Client: The target is bis(5'-nucleosyl)-tetraphosphatase from Traorella.

Target sequence: MEKSCGIILYTNIERKRYYLLIKDERGKIGFPKGHIEKNETELECALRETWEETSIMPDINSKFYKQIQYRLPNGSIKHVVYYLGYFEKQVPTHQQGYEHFEYLLLTYQEAIRALTHDNTKKILLDAESYLNQGWHYSF

Starting minibinder: MKKYKNLKGYKKILKKQLGEESSEAIDRIAKSFEKMLIENGFTKEEAQEILSIESTRELNERYQEIKESKK

In silico complex, binder last:
Amino acid sequence: MEKSCGIILYTNIERKRYYLLIKDERGKIGFPKGHIEKNETELECALRETWEETSIMPDINSKFYKQIQYRLPNGSIKHVVYYLGYFEKQVPTHQQGYEHFEYLLLTYQEAIRALTHDNTKKILLDAESYLNQGWHYSF
Amino acid sequence: MKKYKNLKGYKKILKKQLGEESSEAIDRIAKSFEKMLIENGFTKEEAQEILSIESTRELNERYQEIKESKK
């Protein structure tokens, strides 16, 4: 069994919501995430991986928590956990020594089309729906 | 010499966001960020200054200021 943890990152620019996606060297587009380490909680992992991959320390939304699971070719189950986090006036970049990602700052409609995997599109829909139920004007 | 309260600013940010009193997890997260800053060229004093800030926006601004001063 493998477990990875990540954060759906969003920001607001001129009253419009944008999501930060990453594109890896294989062309796969998704949210920042990575493998959980021994003695690490899911949230610790999500915050660490997000910082390592984007240099962003977001405001975490404590009530948003979503899971994806699927079977790997070797038969084991992969679990991915996502939190939701807000960032402001931060330019994403990788930490030194980490993989160089391409960063995509996209509206919901652009992001839903760009995401490589359907299960991440479903999670993005959940995040968009969650945020639309609150205030439309975020700082 | 300024006294920094064991990463107290960032711990306050985490408590507010997480809504939990899991002080052990919050402590580990804050220490992990201190360690990552030090591994990326910040002094312990700089890391503690950054993580003493009680606002995520100001914390990130200070991080960027110190990072730029090292180029």

Consultant: Every effect reported here rests on a computed assessment of a predicted interface, so neither structures nor outcomes are measured.

Client: The first trial is N40Q, in the binder's second helix. How does it fare?

Consultant: It outperforms the starting design in silico. Asn40 only grazes the target's Trp51, Gln95 and Gln96, whereas Gln40 forms a hydrogen bond to Gln95. The extra methylene probably brings the amide within reach. This becomes the parent, the best design so far, on which the next edit is made.

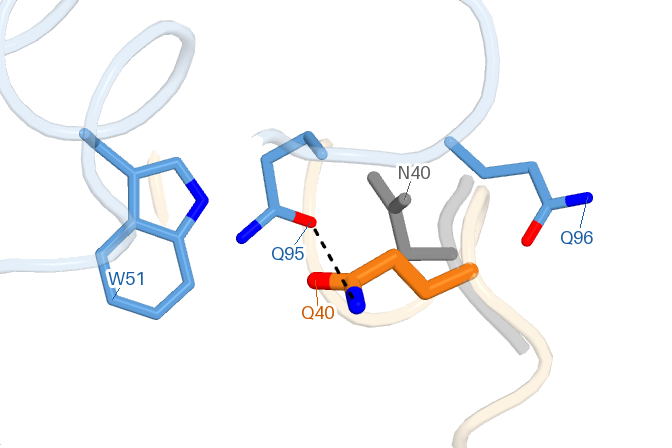
N40Q near the target's Trp51, Gln95 and Gln96, with the old side chain in gray, the new one in orange and target residues in blue. In every panel, a dashed line is a polar contact in that particular model; the text follows the consensus of the predictions, so the two can differ.

Client: What about Q17L, in the first helix?

Consultant: Predicted affinity is far lower, so the parent stands. Gln17 rests against the target's Asp59 and Ile60, hydrogen-bonding to Asp59 and to the Ile60 backbone, while its own backbone bonds to the target's Ser62. With leucine, the binder has no reliable placement. A hydrocarbon side chain cannot form hydrogen bonds, which may leave those polar partners unsatisfied.

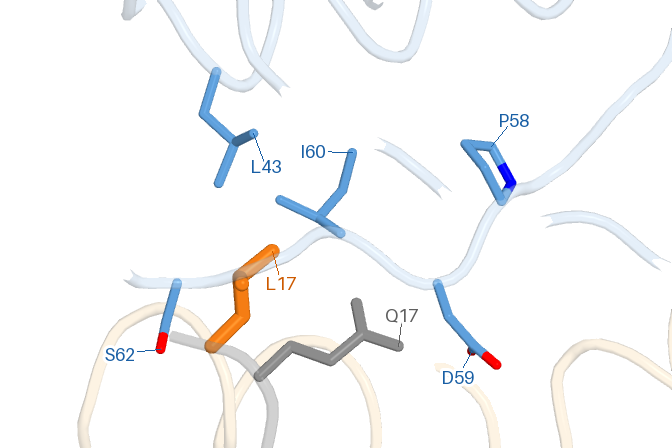
Q17L with the target's Leu43, Pro58, Asp59, Ile60 and Ser62.

Client: And Q17Y, at the same position?

Consultant: It underperforms badly in silico and is dropped, with no dependable model of the complex. Tyrosine can hydrogen-bond, but its hydroxyl sits at the far end of a rigid ring, probably ill placed to replace the bonds of the binder's glutamine.

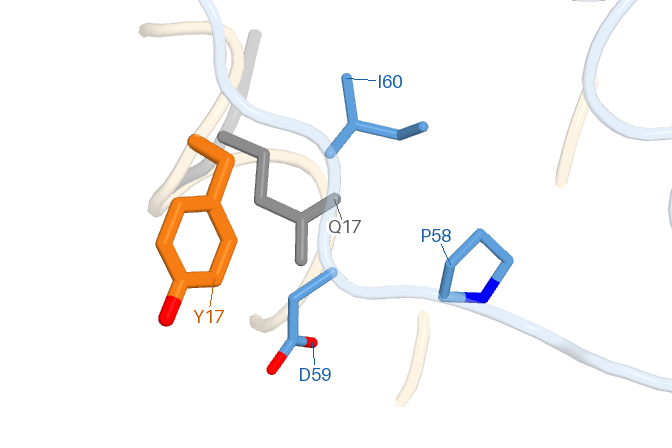
Q17Y with the target's Pro58, Asp59 and Ile60.

Client: What happens with L14Q and Q40V together?

Consultant: The pair is predicted to diminish binding sharply, and neither is kept. How the binder would sit becomes uncertain. Valine cannot make Gln40's hydrogen bond to the target's Gln95. Leu14, in the first helix, has no lasting target contact, though a polar replacement could disturb the binder's own core. Either edit, or both, could be responsible.

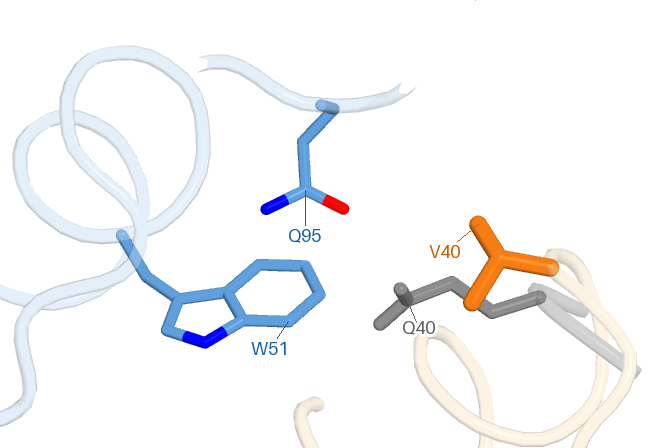
Q40V with the target's Trp51 and Gln95.

Client: How does Y63F do, in the fourth helix?

Consultant: Predicted affinity falls steeply, and the parent keeps Tyr63. That ring lies against the target's Trp51, and with phenylalanine no trustworthy binding arrangement emerges. Only the hydroxyl is removed, so it appears to matter, although the parent's contacts don't show why.

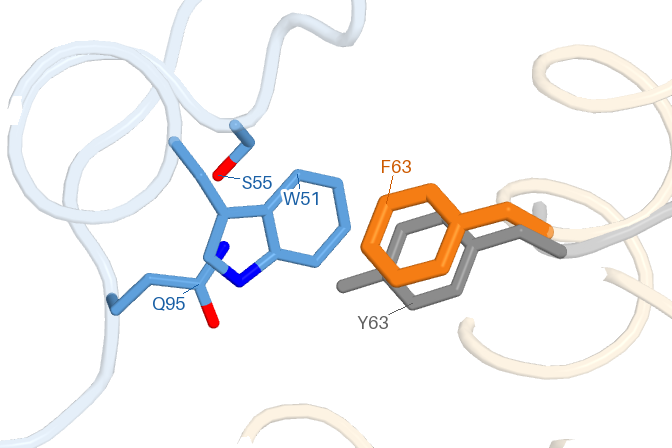
Y63F with the target's Trp51, Ser55 and Gln95.

Client: What does T56Y do in that same helix?

Consultant: It greatly underperforms the parent in silico and is set aside. Thr56 both touches and hydrogen-bonds to the target's Asp59, while the tyrosine variant has no well-defined position on the target. Threonine holds its hydroxyl close to the helix; tyrosine carries it much farther out and may crowd the site.

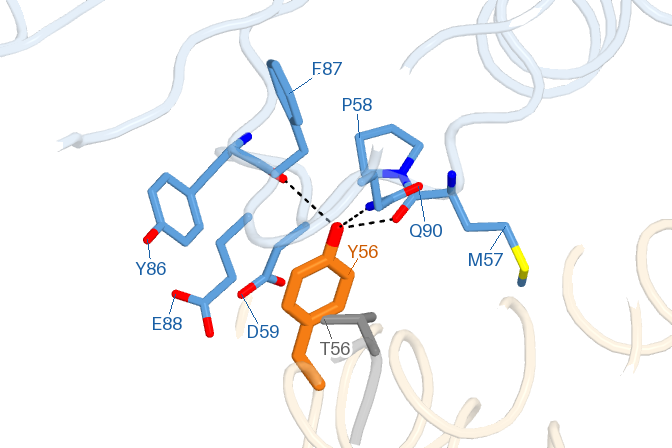
T56Y with the target's Met57, Pro58, Asp59 and Glu88 among the residues drawn.

Client: And R57K, next door?

Consultant: Predicted affinity is lower, so Arg57 stays. Arginine and lysine both lie against the target's Glu88, and the contacts therefore don't explain the difference. Both are positive, but arginine's broad, flat end may suit this acidic neighbour better.

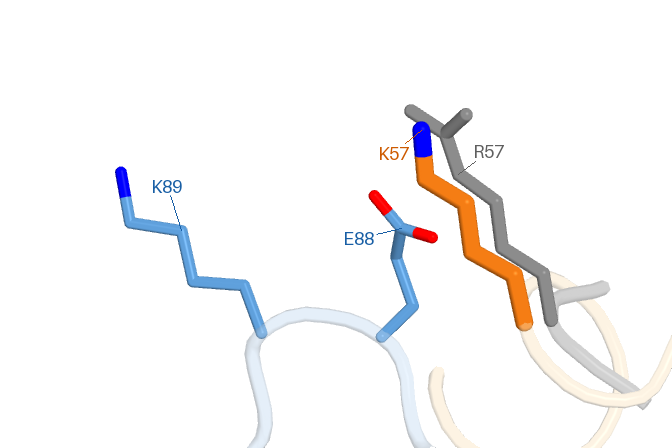
R57K with the target's Glu88 and Lys89.

Client: What is the result of I29W, in the second helix?

Consultant: It is predicted to diminish binding and is not adopted. Ile29 sits against the target's Glu44 and Leu47. Trp29 keeps Leu47 and reaches the target's Met57, but gives up Glu44, and the binder's Phe33 loses its own contact with Leu47. The large ring seems to gain ground at its neighbour's expense.

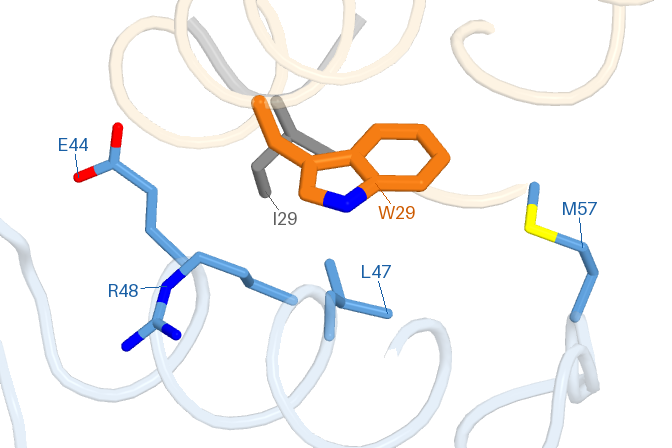
I29W with the target's Glu44, Leu47, Arg48 and Met57.

Client: And the smaller side chain of I29V?

Consultant: This underperforms in silico too, leaving Ile29 in place. Val29 still meets the target's Glu44 but, one carbon shorter, misses Leu47. Together with tryptophan, it suggests a space sized for isoleucine, which spans both target residues without displacing anything.

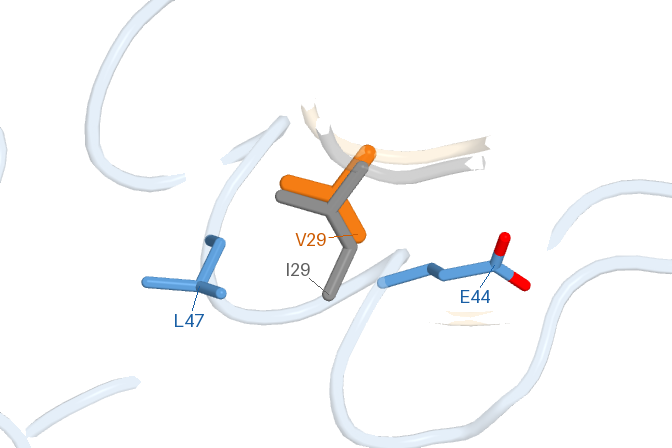
I29V with the target's Glu44 and Leu47.

Client: Back at position 17, what does Q17N give?

Consultant: Predicted affinity is higher, and this is the new parent. Asn17 keeps the hydrogen bond to the target's Asp59 and still nestles against Asp59 and Ile60. The bonds to the target's Ile60 backbone and Ser62 disappear, so they seem dispensable. Meanwhile the binder's loop residue Glu21 gains contact with the target's Leu43. A shorter amide may let this region settle closer while preserving the Asp59 bond.

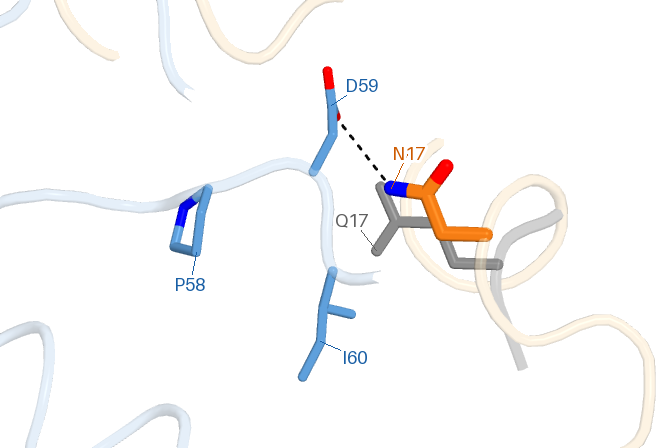
Q17N with the target's Pro58, Asp59 and Ile60.

Client: How about S32Y, in the second helix?

Consultant: It is predicted to diminish binding severely, so Ser32 remains. The serine has no persistent contact with the target, yet with tyrosine the complex cannot be modelled with any certainty. No lost contact accounts for this; perhaps there is too little room for a ring.

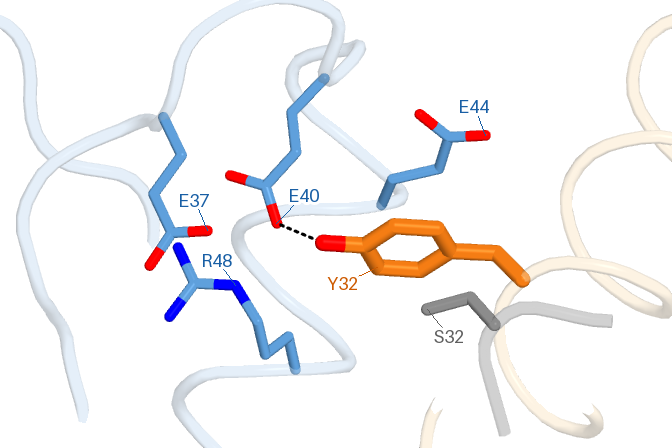
S32Y with the target's Glu37, Glu40, Glu44 and Arg48.

Client: What comes of M36F, a turn farther along?

Consultant: Predicted affinity is much lower, and the edit is discarded. Met36 lies against the target's Arg48 and Trp51, whereas the phenylalanine variant finds no convincing placement. Both side chains are hydrophobic, so shape is the likelier issue: methionine can bend around two large neighbours in a way a rigid ring cannot.

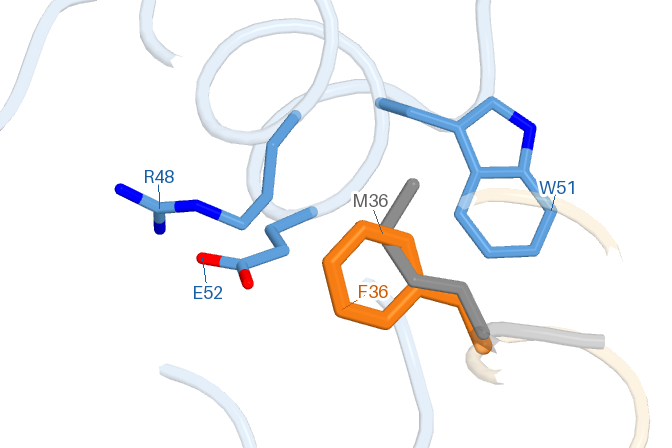
M36F with the target's Arg48, Trp51 and Glu52.

Client: And F33A, in the same helix?

Consultant: It underperforms by a wide margin in silico, so the parent is unchanged. Phe33 covers the target's Leu47, Trp51 and Met57, while Ala33 merely brushes Met57. The binder's Leu18 and Glu21 also lose touch with the target's Ser62 and Leu43, respectively, though its Tyr63 picks up the target's Ser55. A methyl group probably leaves this hydrophobic patch underfilled.

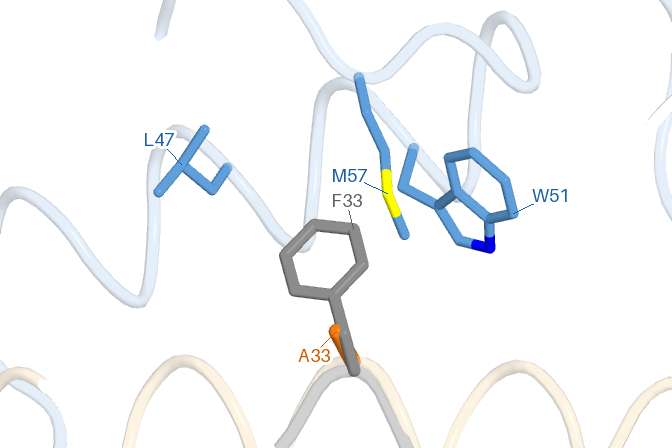
F33A with the target's Leu47, Trp51 and Met57.

Client: What does Y10R do, in the first helix?

Consultant: Predicted affinity drops a long way, and Tyr10 is retained. Its ring rests on the target's Met57; with arginine, the binder's position is unresolved. Putting a charge against that hydrophobic residue is probably costly.

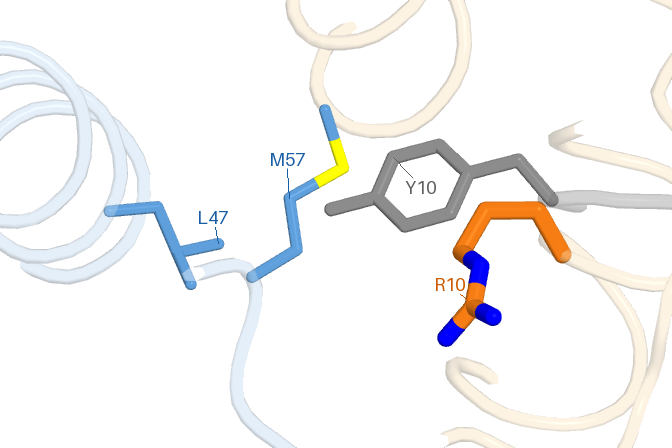
Y10R with the target's Leu47 and Met57.

Client: How do M36A and T56S fare as a pair?

Consultant: They are predicted to diminish binding greatly and are both rejected, with no credible bound arrangement. Alanine removes most of the side chain that meets the target's Arg48 and Trp51. Serine keeps a hydroxyl that could bond to the target's Asp59, but lacks threonine's methyl. Neither edit is tested alone, so the loss cannot be assigned.

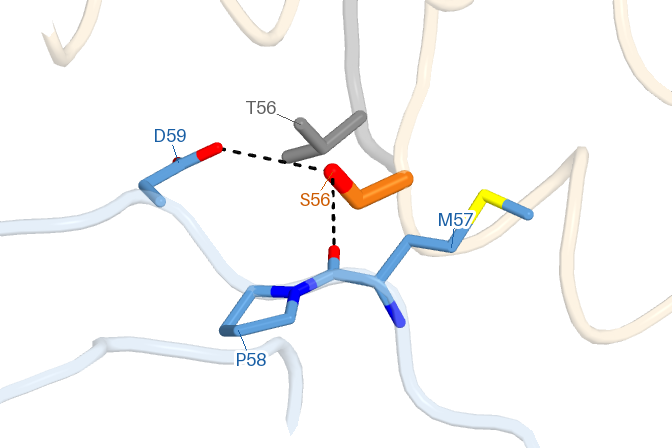
T56S with the target's Met57, Pro58 and Asp59.

Client: What about A25L, in the second helix?

Consultant: It strongly outperforms the parent in silico and takes its place. Ala25 hardly reaches the target's Glu44, while Leu25 sits against it, plausibly using the glutamate's methylene stretch as a nonpolar surface. Elsewhere, the binder's Thr56 gains contact with the target's Met57, its Asn60 bonds to the target's Ser55 backbone, and its Leu18 leaves the target's Ser62. Some of the benefit may come from this wider adjustment.

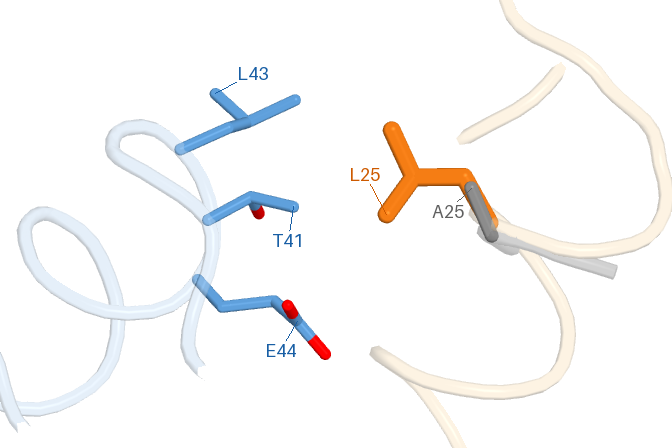
A25L with the target's Thr41, Leu43 and Glu44.

Client: What happens when F33M is combined with K67Y?

Consultant: The combination is predicted to boost binding, and both edits enter the parent. Met33 keeps the target's Trp51 and Met57 but not Leu47. In the fourth helix, Lys67 has no stable target contact, and Tyr67 just skims the target's His94. The binder's Asn60 moves its hydrogen bond from the target's Ser55 backbone to that of Met57, and also presses against that residue. Binder Asn17 gains contact with target Ile60, while binder Thr56 and Arg57 lose target Met57 and Lys89, respectively. Neither edit can be credited alone, but methionine apparently supplies enough bulk where alanine does not.

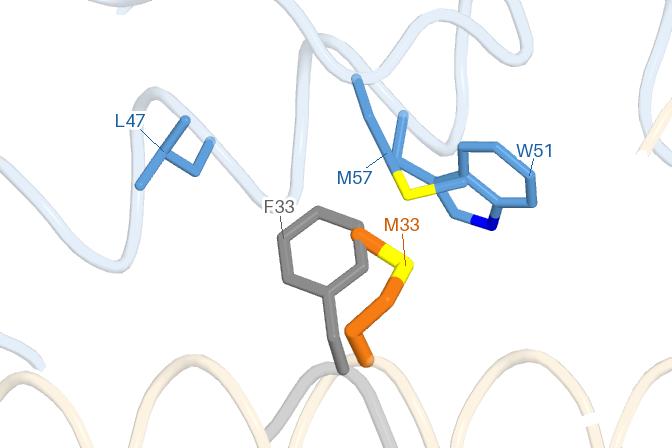
F33M with the target's Leu47, Trp51 and Met57.

Client: How does Y63M turn out?

Consultant: Predicted affinity is far lower, so Tyr63 stays. It lies against the target's Trp51 and Ser55, whereas Met63 leaves both for the target's Met57. The binder's Gln40 comes into contact with Trp51, and its Asn17 loses the target's Ile60. Since phenylalanine also does poorly, the site seems to need the whole tyrosine, with hydrophobicity alone falling short.

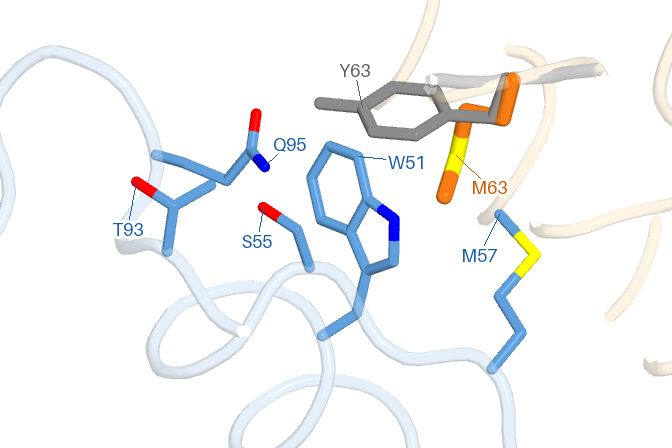
Y63M with the target's Trp51, Ser55, Met57, Thr93 and Gln95.

Client: And E20Q, in the loop after the first helix?

Consultant: Predicted affinity is essentially unchanged, and the parent is kept. Glu20 has only a glancing contact with the target's Lys63, and Gln20 has no consistent partner. The negative charge seems to contribute little at this edge.

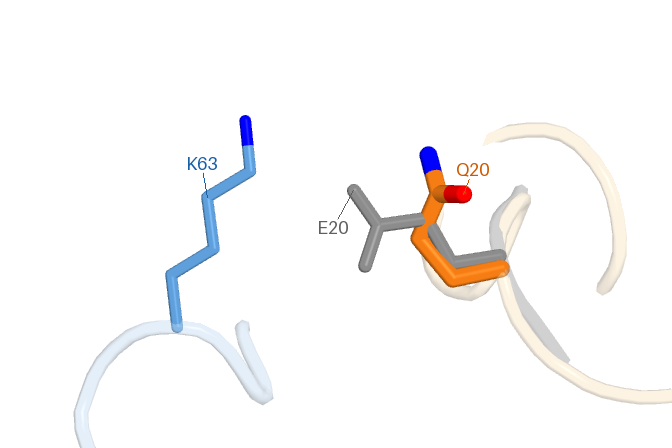
E20Q with the target's Lys63.

Client: Which design is best overall?

Consultant: The one carrying Q17N, A25L, F33M, N40Q and K67Y. It far outperforms the starting design in silico, and its interface is predicted with confidence.

Final minibinder: MKKYKNLKGYKKILKKNLGEESSELIDRIAKSMEKMLIEQGFTKEEAQEILSIESTRELNERYQEIYESKK

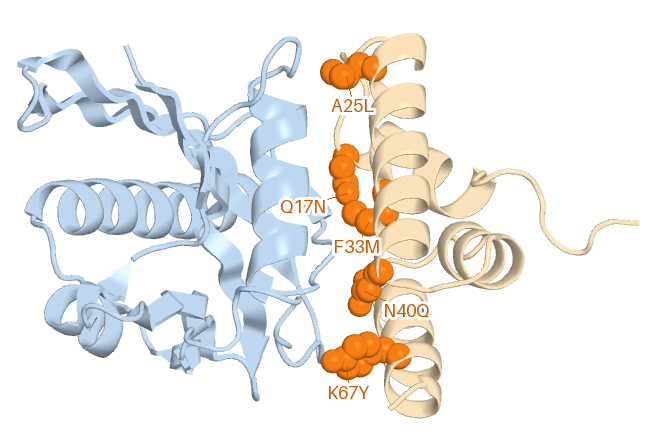
The whole final complex, with the target in pale blue, the binder in pale orange and side chains that differ from the start as orange spheres.

Client: What does this target want from a binder?

Consultant: The predictions favor well-fitted cover for the target's Leu47, Trp51 and Met57. On the binder, that means isoleucine at 29, a sizeable hydrophobic side chain at 33, flexible methionine at 36, and tyrosines at 10 and 63. Leucine at binder position 25, against the target's Glu44, brings the largest predicted gain.

Around the target's Asp59, they favor compact hydrogen-bonding side chains, the binder's Asn17 and Thr56. Arginine is preferred to lysine at binder position 57, and glutamine to asparagine at 40, although Gln40's hydrogen bond is not a steady feature of the final model. The binder's Arg28 forms a salt bridge with the target's Glu44, and its Asn60 and Gln64 bond to the target's backbone, but these positions are untested.

The predictions disfavor aromatic rings at binder positions 17, 29, 32, 36 and 56, leucine at 17, arginine at 10, valine at 29, alanine at 33, and phenylalanine or methionine at 63.